# Fitting a minibinder to papillomavirus E6

How should a binder cover a surface where oily side chains sit among charged ones? Burying a nonpolar group is usually favorable, but burying a charge strips away water that a partner must replace. Protein E6 of bovine papillomavirus type 1 poses this problem for a 75-residue helical minibinder.

Target sequence: MDLKPFARTNPFSGLDCLWCREPLTEVDAFRCMVKDFHVVIREGCRYGACTICLENCLATERRLWQGVPVTGEEAELLHGKTLDRLCIRCCYCGGKLTKNEKHRHVLFNEPFCKTRANIIRGRCYDCCRHGSRSKYP

Starting binder: MSKKLRRLKAILEFQKELLANEELVEEFLKMYEEAGGESIGLEVLLMGFMGEHREEDGKRFIKFIEEMIKEEEEQ

Here is the predicted structure of the unmutated complex.
Amino acid sequence: MDLKPFARTNPFSGLDCLWCREPLTEVDAFRCMVKDFHVVIREGCRYGACTICLENCLATERRLWQGVPVTGEEAELLHGKTLDRLCIRCCYCGGKLTKNEKHRHVLFNEPFCKTRANIIRGRCYDCCRHGSRSKYP
Amino acid sequence: MSKKLRRLKAILEFQKELLANEELVEEFLKMYEEAGGESIGLEVLLMGFMGEHREEDGKRFIKFIEEMIKEEEEQ
Repeated sequence: MDLKPFARTNPFSGLDCLWCREPLTEVDAFRCMVKDFHVVIREGCRYGACTICLENCLATERRLWQGVPVTGEEAELLHGKTLDRLCIRCCYCGGKLTKNEKHRHVLFNEPFCKTRANIIRGRCYDCCRHGSRSKYP
Repeated sequence: MSKKLRRLKAILEFQKELLANEELVEEFLKMYEEAGGESIGLEVLLMGFMGEHREEDGKRFIKFIEEMIKEEEEQ
């Protein structure tokens, strides 16, 4: 059995962007995979998202639904899940926060952000280290 | 036409489709629930159509995108 094809398979390779309908670059397909972007099915076709479209949508979310700060405990109560089990995505890149990234919020007293529809956002390590993304929330 | 303008128009087209088709919105909301509320793609695809004021919020995003398109076309 050859294990190489499965280990190299990216489920987003060859897919188009959900919004702009352009083929994903190899970099964007990789980013979908590492962000745990769930494939979206529309009209029987599978889609991912290019970085530009995803980040533009998230930037618009921040502009139109300016959220309120919430603690990890408040986020747990709102969703009925422990912080470790609650999926929280980065408000800048959409990446799924790891347990350590969520605990960094608590340890450093950095609030999470409740935005629209009770969605909770946070900030991943990479985004919190970029100066232009240091304003949070 | 610029790449940015094409992207904005594609986003606008889909948002108008959601506004016109409540059954489509419900289909995507069901997919979101089946994904355990973890799909970033569906969160940003639906945008304003997720909450209890979804018609108003959906129109708000549409208006915002329309203004961005107008600004881009005037450059």

All structures and outcomes are computed rather than measured, with each effect judged by comparing modelled interfaces. Every round modifies the running best, initially the starting binder.

## Round 1: Met47→Phe

Q: What happens when this flexible loop residue becomes aromatic?

A: The substitution is predicted to be probably damaging and is dropped. Met47 lies against target Cys57, Glu61 and Trp65. Phenylalanine trades Trp65 for packing against target Thr60 and Arg116, and may fit this spot less well.

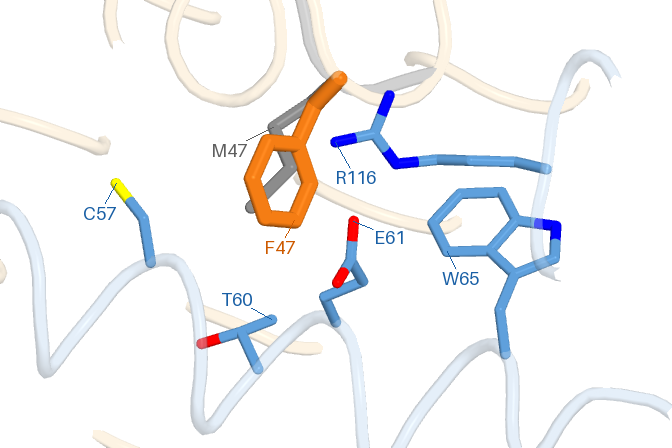
Met47→Phe, with the old side chain gray, the new one orange, and target residues including Cys57, Glu61 and Trp65 blue. Here and below, any dashes link polar atoms that lie close in one sampled model; the text counts only contacts that most of the models share.

## Round 2: Phe14→Glu

Q: How does an acid fare opposite a target arginine?

A: It is predicted to weaken binding greatly, so Phe14 stays. This helix 1 ring rests on target Arg42. Glutamate forms a salt bridge there and a hydrogen bond to target Trp19, but these may not repay the cost of partly dehydrating its charge.

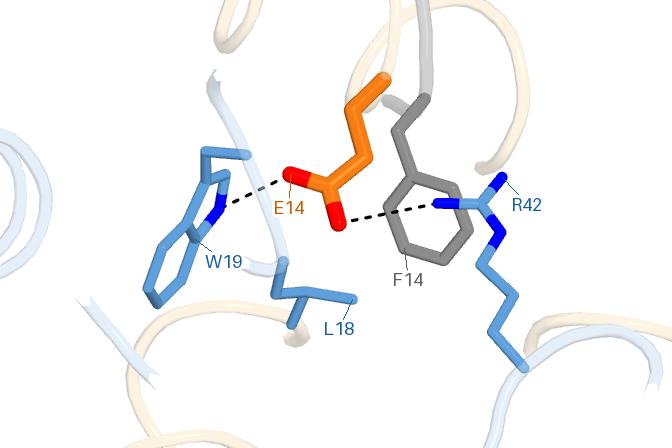
Phe14→Glu beside target Leu18, Trp19 and Arg42.

## Round 3: Ile40→Met

Q: What does an unbranched chain do here in helix 3?

A: The calculation disfavors it, and Ile40 remains. Methionine keeps isoleucine's partners, target Phe37, Arg89 and Gly94, while adding target Leu54 and a backbone hydrogen bond with Phe37. These contacts do not explain the decline.

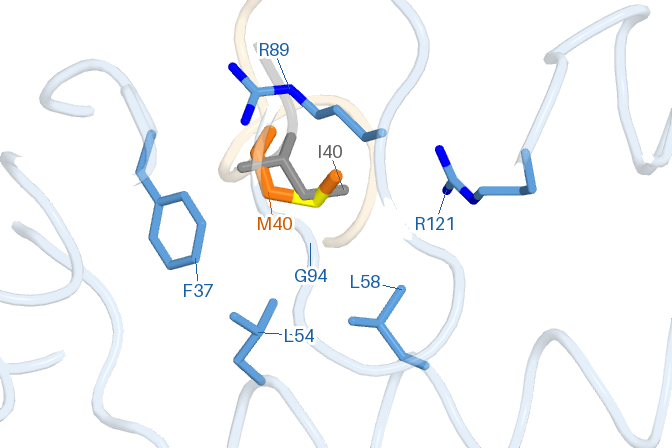
Ile40→Met among target Phe37, Leu54, Arg89 and Gly94.

## Round 4: Met47→His

Q: How does a polar ring compare with methionine?

A: Histidine is predicted to be probably harmful and is set aside. It still touches target Glu61 and Trp65, and hydrogen-bonds to target Thr60 and the Cys57 backbone. Those bonds may merely replace bonds to water.

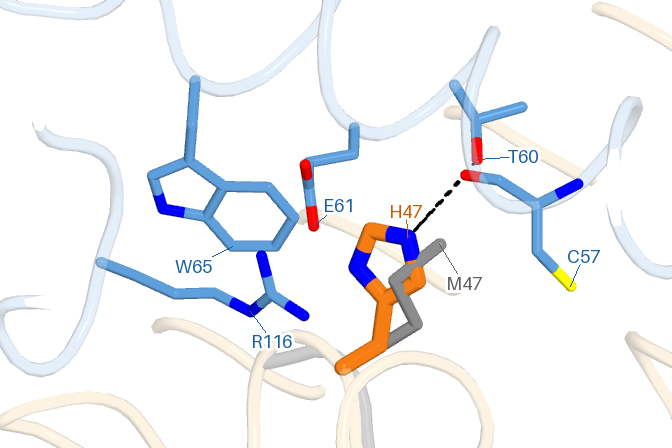
Met47→His near target Cys57, Thr60, Glu61 and Trp65.

## Round 5: Met47→Phe/Phe49→Met/Arg60→Lys

Q: What if two loop residues swap and a helix 4 arginine becomes lysine?

A: The set is predicted to diminish binding sharply and is discarded. Phe47 loses methionine's contacts with target Cys57 and Trp65, while position 49, previously unengaged, only grazes target Arg116. Lys60 lacks arginine's hydrogen bond to the target Leu64 backbone. Phe47 alone fares less badly, so the other substitutions likely contribute.

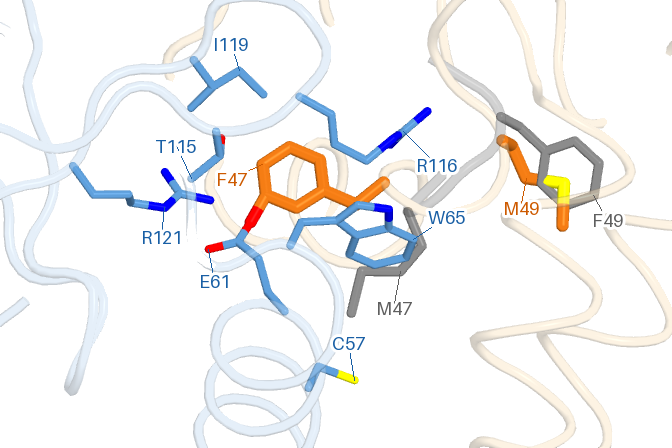
Met47→Phe/Phe49→Met with target Cys57, Trp65, Arg116 and Ile119.

## Round 6: Ala20→Asn/Phe28→Val/Phe61→Val

Q: What follows from removing two rings and adding an amide?

A: The trio is predicted to be tolerated, leaving the running best unchanged. Position 20 has no lasting target partner either way, and position 28 gives up only glancing contacts. In helix 4, Val61 retains target Leu64 and exchanges target Thr60 for Trp65, suggesting that this ring is dispensable.

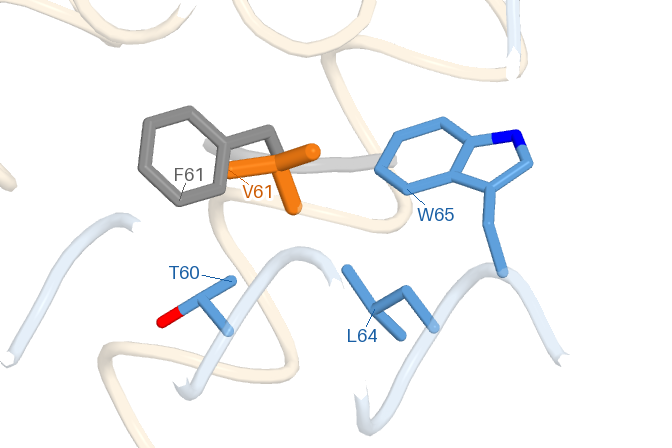
Phe61→Val facing target Thr60, Leu64 and Trp65.

## Round 7: Phe64→Val

Q: How does a smaller hydrophobic residue fare further along helix 4?

A: Valine is predicted to strengthen binding and joins the running best. Both side chains touch target Thr60, Arg63 and Leu64, but binder Met68 now also reaches Thr60. Less bulk may let the binder and target helices settle together.

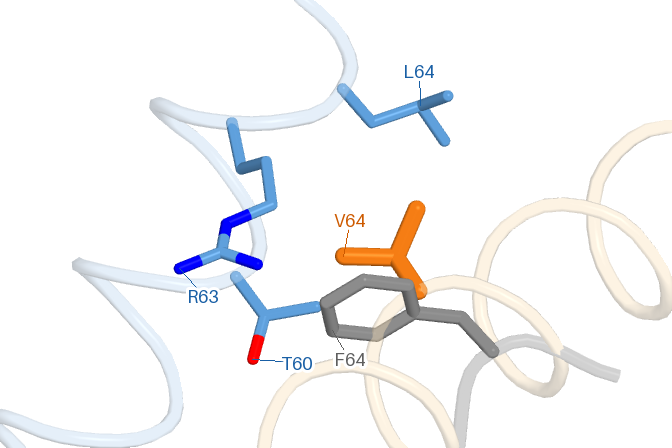
Phe64→Val against target Thr60, Arg63 and Leu64.

## Round 8: Ile40→Asp/Phe61→Asp/Ile65→His

Q: What if three nonpolar interface residues turn polar?

A: The predicted effect is neutral, and none is kept. The binder shifts, and Asp40 leaves target Phe37 and Gly94 to form salt bridges with target Arg89 and Lys96. Asp61 pairs with target Arg116, and His65 hydrogen-bonds to target Thr60. These polar links may offset the lost packing.

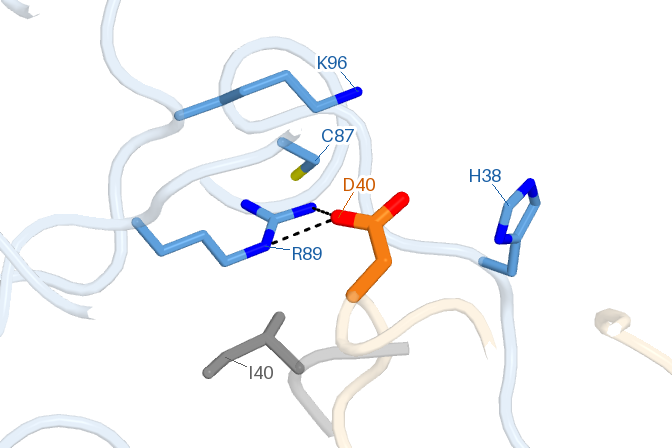
Ile40→Asp near target Cys87, Arg89 and Lys96, with the old binder overlaid on the new pose.

## Round 9: Ile40→Trp/Leu45→Phe/Glu71→Trp

Q: How does the interface respond to three added aromatic residues?

A: Together they are predicted to be damaging and are dropped. Trp40 leaves isoleucine's site for target His38. Phe45 extends beyond target Leu18 to Trp19, Val40 and Ala49, while Trp71 forfeits a salt bridge to target Arg63. No single substitution can be blamed.

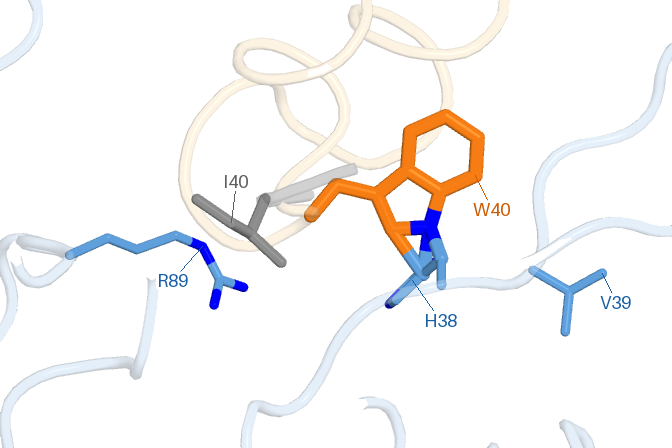
Ile40→Trp near target His38, Val39 and Arg89, with the old binder overlaid on the new pose.

## Round 10: Val44→Ile/Met47→Tyr

Q: What comes of enlarging a helix 3 residue and its loop neighbor?

A: The pair is predicted to be harmless but does not displace the running best. Like valine, Ile44 nestles against target Trp19, Cys57 and Leu58. Tyr47 moves from target Cys57 and Thr60 to Glu61, Leu64 and Thr115. Binder Asp57 gains a salt bridge with target Arg116, perhaps helping to balance the exchange.

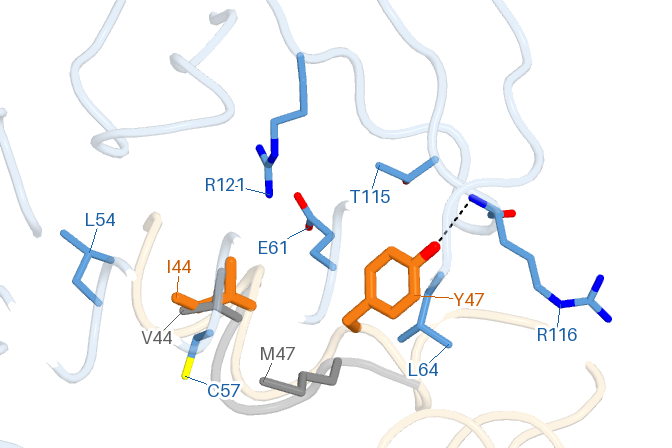
Val44→Ile/Met47→Tyr with target Cys57, Glu61, Leu64 and Arg116.

## Round 11: Ser39→Thr/Ile40→Tyr

Q: What does extra bulk do at the entrance to helix 3?

A: The calculation is roughly indifferent, so neither substitution is retained. Tyr40 leaves isoleucine's site for target Asp36 and His38. Position 39 gives up His38, and its backbone bonds to target Arg89 and Lys96, apparently an even trade.

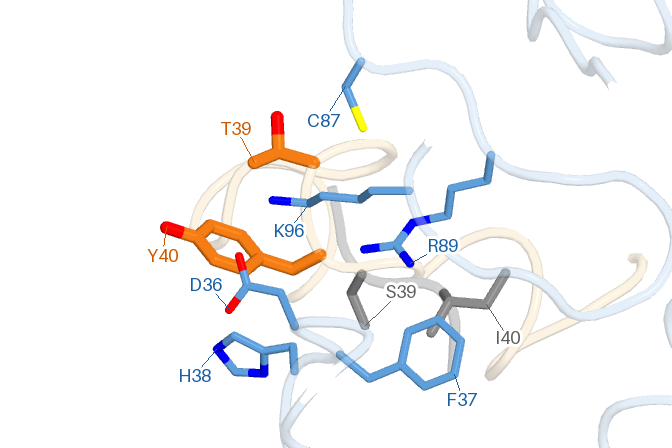
Ser39→Thr/Ile40→Tyr near target Asp36, His38, Arg89 and Lys96, with the old binder overlaid on the new pose.

## Round 12: Met31→Gln/Phe61→Thr/Ile65→Leu

Q: How do two uncharged polar residues and a leucine fare in helices 2 and 4?

A: The combination is predicted to be advantageous and becomes the running best. Gln31 preserves methionine's contact with target Ile41 and adds a hydrogen bond to its backbone. Thr61 keeps only target Leu64 of the ring's partners, and Leu65 still meets target Thr60. The new bond and reduced bulk could both help, but their effects are not separated.

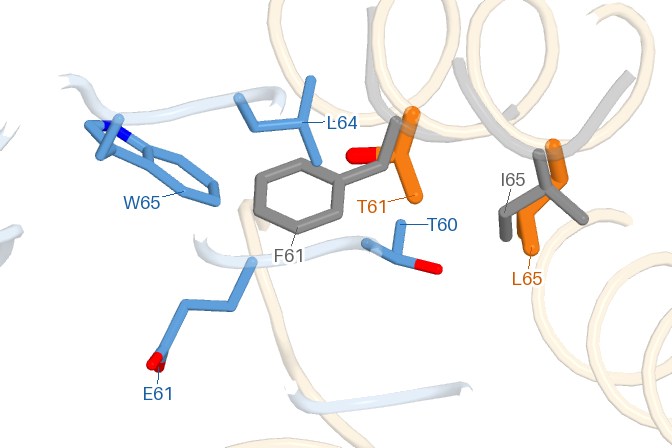
Phe61→Thr/Ile65→Leu along target Thr60, Leu64 and Trp65.

## Round 13: Arg7→Ser/Gly41→Ile

Q: What if helix 1 loses bulk while helix 3 gains it?

A: This pair is predicted to boost binding slightly and is carried forward. Arg7's packing around target Cys20 and Ile52 and its salt bridge to target Glu22 give way to a serine hydrogen bond with target Asn56. Where glycine only brushes the target, Ile41 contacts its Trp19, Phe37, Val40, Gly48 and Ala49. Filling this nonpolar patch plausibly helps, though neither substitution is tested alone.

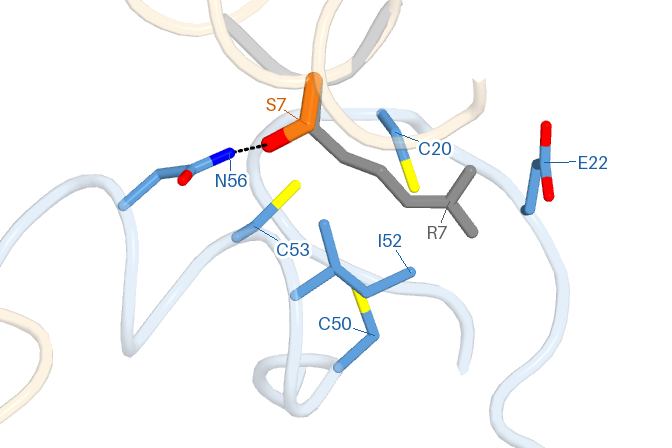
Arg7→Ser near target Cys20, Glu22, Ile52 and Asn56.

## Round 14: Phe14→Ser/Ser39→Met

Q: What happens when position 14 shrinks and position 39 grows?

A: Predicted binding hardly changes, and the running best stands. Phe14 covers target Leu18, Trp19 and Arg42, whereas serine scarcely reaches Trp19. Met39 keeps target His38 and adds target Val40, possibly compensating. Glutamate's penalty in round 2 may therefore reflect its charge more than the missing ring.

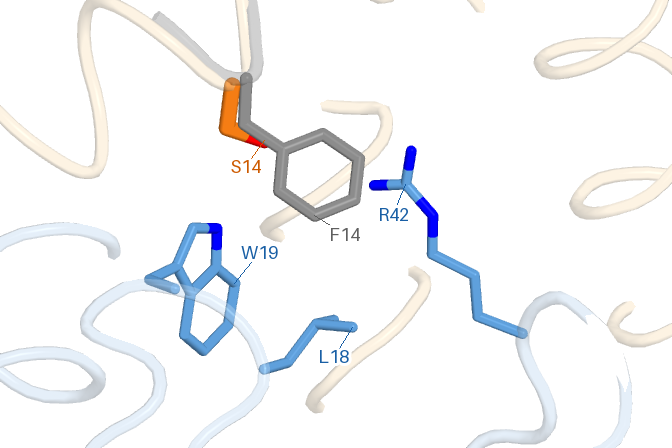
Phe14→Ser beside target Leu18, Trp19 and Arg42.

## Round 15: Ile40→Asp

Q: What does aspartate do here on its own?

A: It is predicted to be tolerated, without earning a place. Asp40 keeps target Phe37, loses target Arg89 and Gly94, and hydrogen-bonds to target His38. Binder Ser39 takes up Arg89, which may cushion the change.

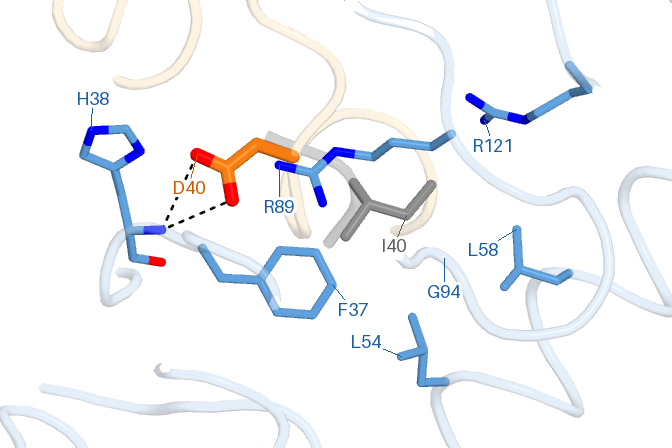
Ile40→Asp among target Phe37, His38, Arg89 and Gly94.

## The overall best design

The round 13 design carries Arg7→Ser/Met31→Gln/Gly41→Ile/Phe61→Thr/Phe64→Val/Ile65→Leu. The calculation strongly favors it over the start and models its interface with confidence.

Final sequence: MSKKLRSLKAILEFQKELLANEELVEEFLKQYEEAGGESIILEVLLMGFMGEHREEDGKRTIKVLEEMIKEEEEQ

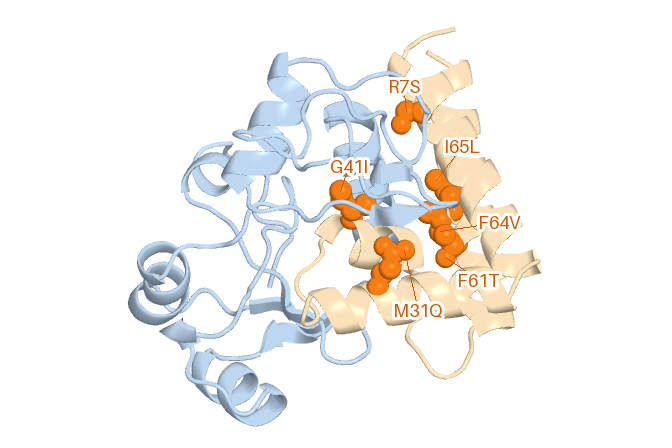
The final complex, with the target pale blue, the binder pale orange, and side chains that differ from the start as orange spheres.

## What this target wants

The predictions favor a nonpolar center, with binder Ile11, Phe14, Ile41, Val44 and Leu45 gathered around target Trp19. Along the target helix bearing Thr60 and Leu64, they favor flexible Met47 and modest bulk in binder helix 4: valine at 64 and, as part of a set, threonine at 61 and leucine at 65.

Polar links surround this center in the best model. Binder Glu17, Glu38, Glu43 and Glu71 pair with target Arg42, Lys96, Arg121 and Arg63, respectively, while binder Gln31 and Arg60 bond to the target backbone. None of these links is tested in isolation.

The predictions argue against glutamate at binder position 14, methionine at 40, and probably phenylalanine or histidine at 47. Position 40 nevertheless accepts aspartate, and tyrosine is tolerated at 40 or 47 alongside another substitution. Extra contacts alone do not ensure stronger predicted binding, so weigh each against the packing and hydration it replaces.